User: What chemical problem does this site on the mismatch-specific DNA-glycosylase from a Bacillota bacterium pose for a 79-residue minibinder?

The target sequence is: MNRLPDYLRKKMKILFIGYNPGLRSAELGHHYAGRSNSFFPFLYQSGLISEPLTYEDDALLLPVYGYGLTNLVSRPSLGIKDLTKEDYREGAALLLSKLLLYKPKIAAYVGIGVYKNFSGRHHIKPGLQEDPIVTGVVDFVLPSTSGLNRMAYKEKLAWFSKLKDLAERKGGLS

The starting binder is: MDEDEKEREFEDALSRTAKRFEEIAETDDDEEVRMPKFEKILKELAKALADMGGFSRTFVRQAQKLLREFGFDDDDDDR

Model: The site mixes greasy and charged groups. A target helix exposes A93, L96, L100 and L101 close to R89 and E90, with lysine-rich loops nearby. A binder has to cover the hydrocarbon while accommodating the charges, and this one uses its second and third helices and adjoining loops. All structures and effects on binding here come from assessing computer models, not from measurement.

User: What does binder mutation K43->T, in helix 2, do in round one?

Model: It is predicted to improve binding and becomes the current lead. The lysine forms a salt bridge with target E90. Threonine gives that up, stays against A93 and L94, and hydrogen-bonds to S97, so a short hydroxyl side chain seems to suit this spot.

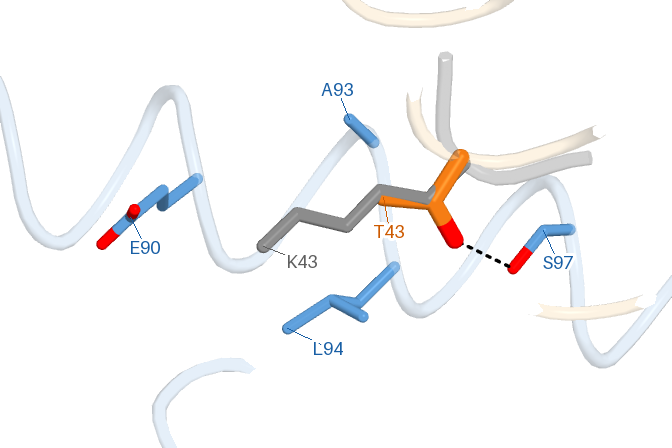
K43->T beside target E90, A93, L94 and S97, with the old side chain gray, the new one orange and target residues blue. Here and below, any dashes link polar atoms that lie close in one sampled model; only those that persist from model to model count as bonds in the text.

User: And E39->Q, one turn earlier?

Model: This ranks higher and is kept. Both residues lie against target L101, so the contacts leave the gain unexplained. A neutral amide may be easier than a charge to place beside a leucine.

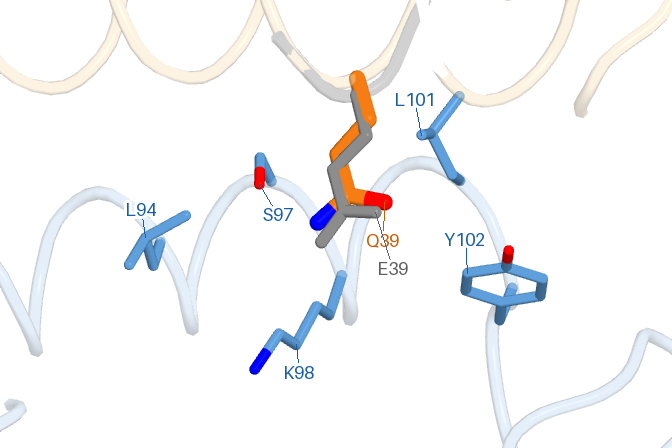
E39->Q with target L94, S97, K98, L101 and Y102.

User: What about K47->L in the same helix?

Model: It is predicted to be neutral, so the lead stands. Lysine touches target A93, and leucine also reaches R89 and E90, but the wider contact brings no clear benefit.

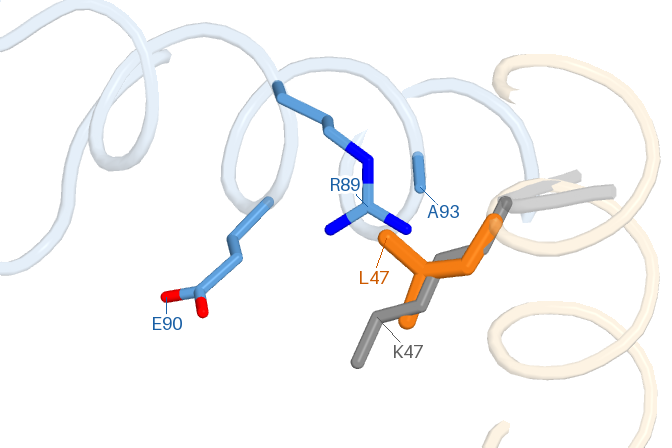
K47->L near target R89, E90 and A93.

User: How does F72->L, in the loop after helix 3, fare?

Model: It is expected to help and carries forward. The ring's contact with target L101 gives way to a backbone hydrogen bond with K10. Perhaps the smaller side chain lets the loop settle differently.

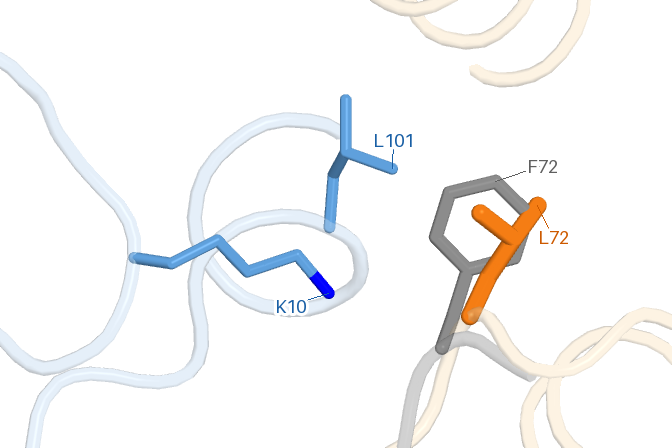
F72->L with target K10 and L101.

User: Round five is D74->L, in that loop too?

Model: Yes, and it ranks better, becoming the current lead. Aspartate only grazes target K11 and K103. Leucine nestles against K10, Y102 and K103, and its backbone hydrogen-bonds to K103. Binder R79 also gains a hydrogen bond to the target's G136 backbone. Lysines have long hydrocarbon stems, which may be why leucine fits among them.

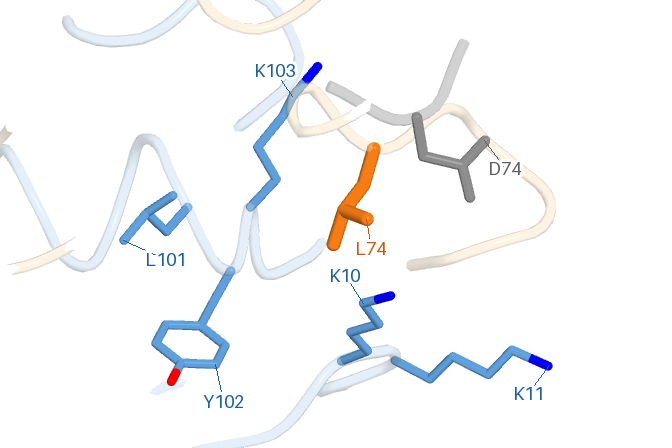
D74->L among target K10, K11, L101, Y102 and K103.

User: What happens with T43->D plus R57->K in helix 3?

Model: The pair is predicted to impair binding and is dropped. Position 57 keeps its salt bridge to target D131. D43 still hydrogen-bonds to S97 but loses A93, and binder L74 loses several contacts. A carboxylate may sit poorly on this largely nonpolar patch, though the two effects cannot be separated.

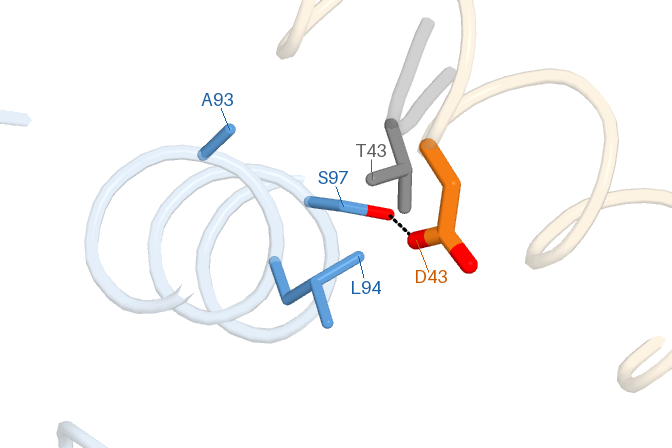
T43->D next to target A93, L94 and S97.

User: And A46->K, in helix 2?

Model: It ranks far lower, and the lead is unchanged. Alanine rests on target A93 and L96, whereas the lysine variant cannot be placed reliably on the target. Most likely there is too little room for a long, charged side chain.

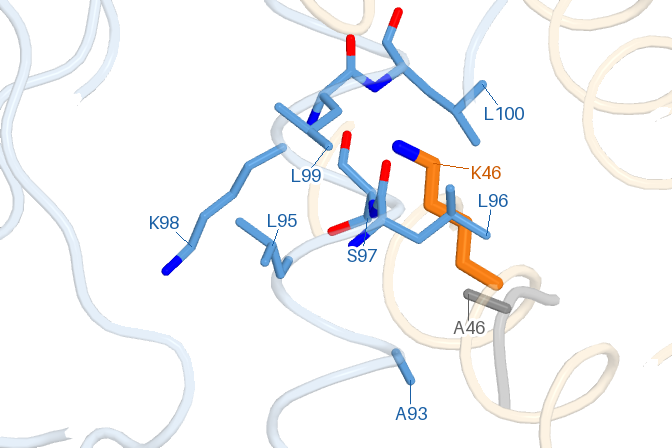
A46->K laid onto the earlier design's pose, with target A93 and L95 through L100.

User: What if K47->L comes with A50->V?

Model: Together they are predicted to be beneficial, and both are kept. L47 meets target R89 and A93. A50 only brushes R89, while valine covers R89, A92 and A93. Since K47->L alone is neutral, valine probably supplies the gain, although it may need the leucine beside it.

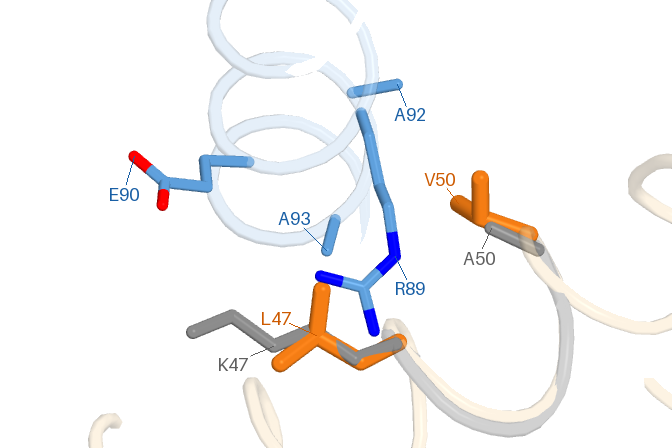
K47->L and A50->V against target R89, E90, A92 and A93.

User: Round nine tries L67->V in helix 3. What follows?

Model: The ranking is about level, and leucine stays. Either side chain contacts target L100, so a smaller aliphatic group appears tolerable, even though binder L74 loses several contacts.

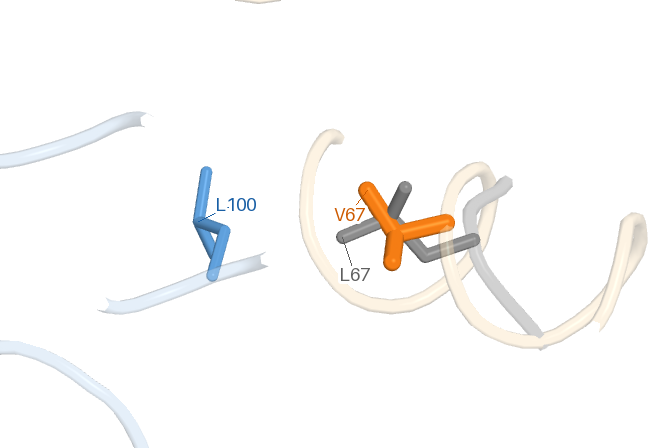
L67->V facing target L100.

User: How about A46->I?

Model: It is expected to hurt badly and is discarded. Isoleucine adds target S97 to alanine's A93 and L96, but binder V50 loses A92 and A93, and F55 loses I133. The branched side chain plausibly props the helices apart.

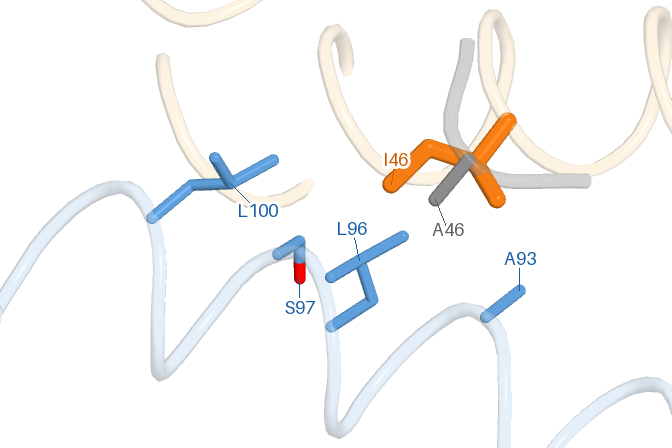
A46->I with target A93, L96, S97 and L100.

User: And L67->E with D78->N, near the binder's C-terminus?

Model: That ranks much worse, so neither is kept. E67 trades contact with target L100 for a salt bridge to K103, while binder D73 and L74 lose their bonds to that lysine. Position 78 goes from skimming K10 and K11 to no lasting contact. Uncovering L100 is a plausible cost, but neither mutation is tested alone.

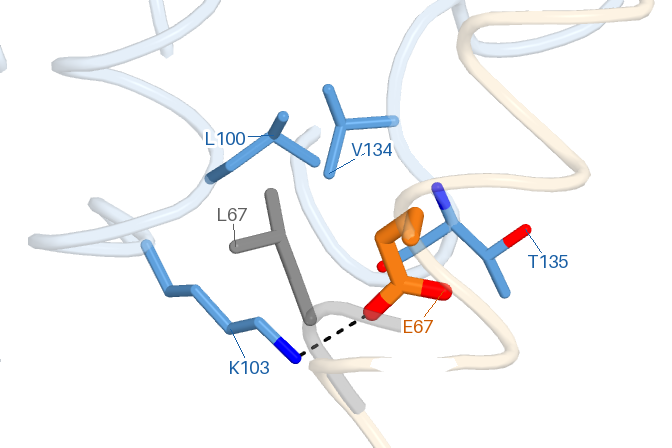
L67->E with target L100, K103, V134 and T135, the old binder laid onto the new pose.

User: What does I41->A in helix 2 do?

Model: Its predicted effect is neutral, and the lead stays. Neither residue makes a persistent contact with the target, which probably explains the indifference.

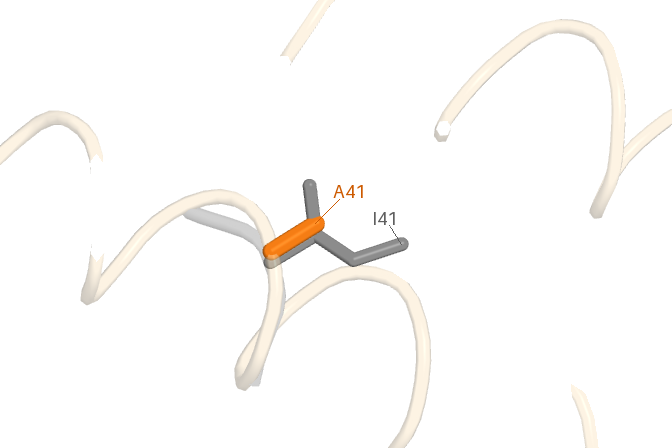
I41->A, with no target residue close enough to draw.

User: What about L67->Y?

Model: It is predicted to be strongly deleterious and is set aside. Tyrosine leaves target L100 for L101, touching it and hydrogen-bonding to its backbone, while binder L74 loses its bond to K103. The valine variant also loses that bond at no clear cost, so leaving L100 is the likelier problem, as with glutamate.

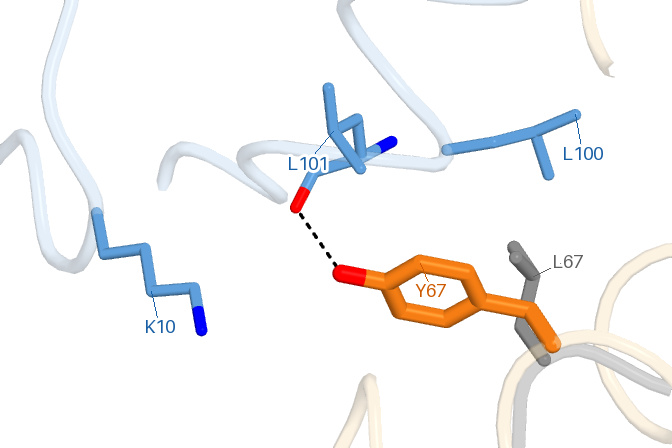
L67->Y near target K10, L100 and L101.

User: Round fourteen pairs M35->L and M52->L in helix 2. How does it rank?

Model: Higher, making it the current lead. M35 has only a glancing contact with target L101, whereas leucine sits against it. Position 52 has no regular target contact in either form. The closer fit at 35 may be responsible, but the pair shares the credit.

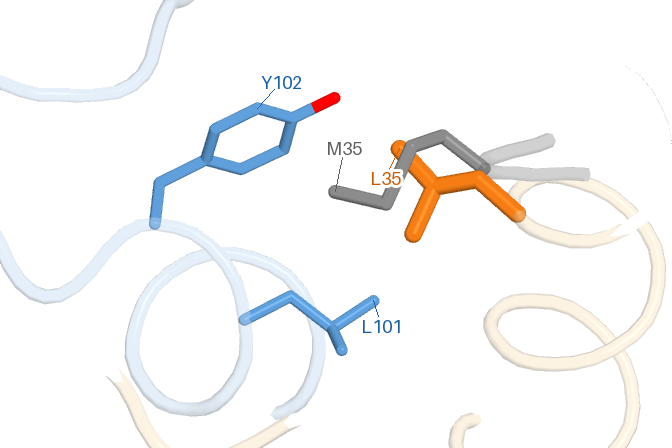
M35->L beside target L101 and Y102.

User: And R61->K in helix 3?

Model: The prediction hardly moves, so arginine remains. Both side chains are positive, and both merely graze target T135.

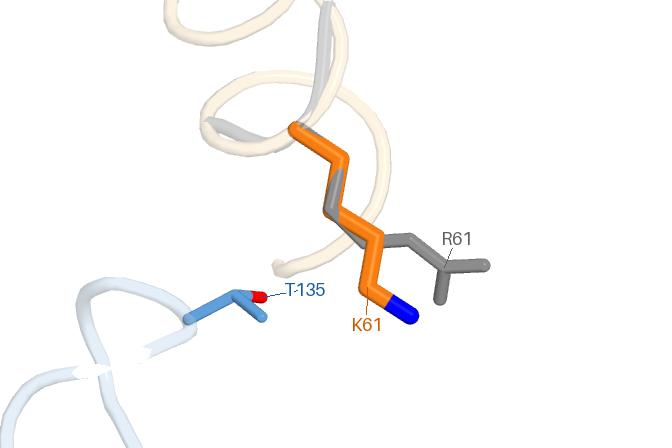
R61->K near target T135.

User: What comes of A46->L?

Model: It ranks lower and is not adopted. Leucine reaches target S97 and L100 as well as A93 and L96, yet binder F55 loses I133. The penalty is milder than for lysine or isoleucine, but all three suggest that space here is tight.

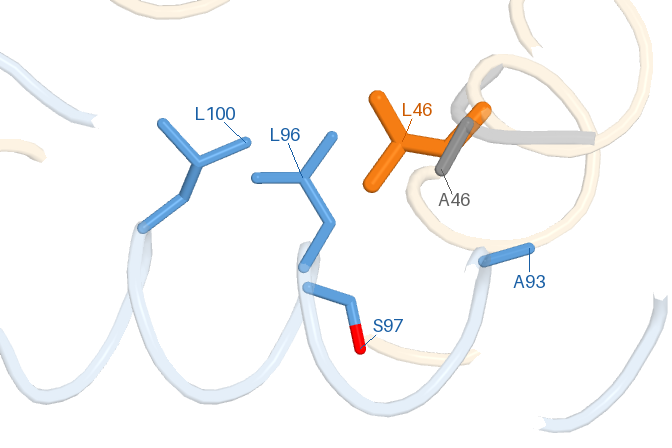
A46->L against target A93, L96, S97 and L100.

User: What about L47->E with F55->D, in the loop between helices 2 and 3?

Model: They are predicted to impair binding severely, and the lead holds. E47 keeps only faint contact with target R89 and A93. F55 lies against A92, L96, F118 and I133, and aspartate holds none of them. Binder L42 and A46 lose contacts too. Uncovering that hydrophobic patch is probably costly, though E47 may contribute.

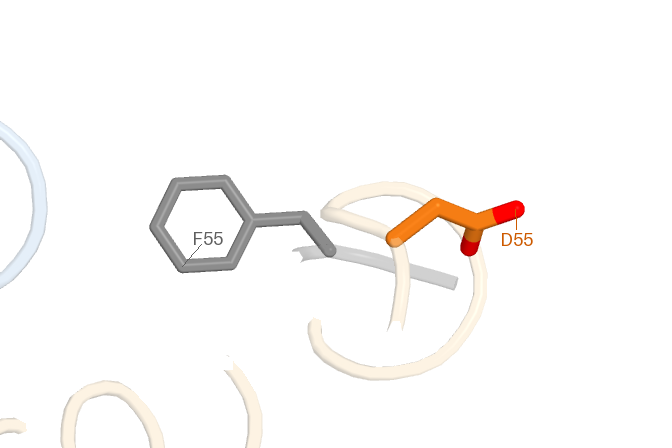
F55->D, the old binder laid onto the new pose, with no target residue close enough to draw.

User: Which design is best overall?

Model: The round-fourteen design, which ranks far better than the start and has a confidently predicted interface. It carries M35->L, E39->Q, K43->T, K47->L, A50->V, M52->L, F72->L and D74->L.

Its sequence is: MDEDEKEREFEDALSRTAKRFEEIAETDDDEEVRLPKFQKILTELALALVDLGGFSRTFVRQAQKLLREFGLDLDDDDR

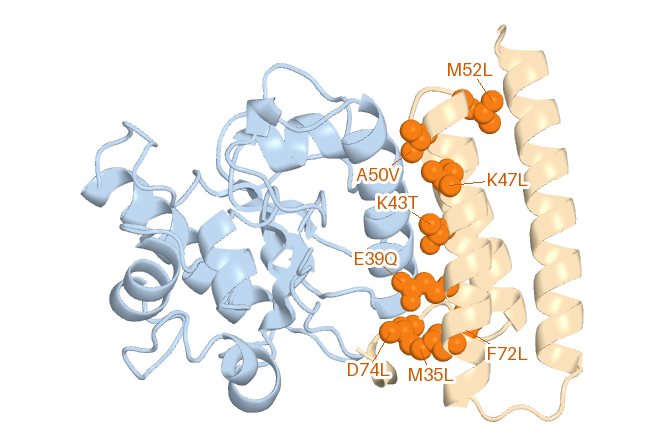
The final complex, with the target pale blue, the binder pale orange and side chains that differ from the start as orange spheres.

User: So what does this target want from a binder?

Model: The predictions favor a close-fitting, mostly nonpolar face on helix 2. Binder L35, a neutral Q39 and L42 cover target L101, a small T43 hydrogen-bonds to S97, alanine at 46 fits against A93 and L96, and V50 joins L47 over R89 and A93.

Beyond that helix, they favor retaining F55 on the patch around target L96 and F118, leucine or valine at 67 against L100, and leucines at loop positions 72 and 74 near K10. Binder Q64 hydrogen-bonds to the target's T135 backbone, and D51 and D73 form salt bridges to R89 and K103, though none of those three is varied.

The things to avoid are bulk at 46, tyrosine at 67 and, judging only from paired mutations, acids at 43, 55 and 67. Extra contacts or a new salt bridge are not expected to help when they come at the expense of the surrounding hydrophobic fit.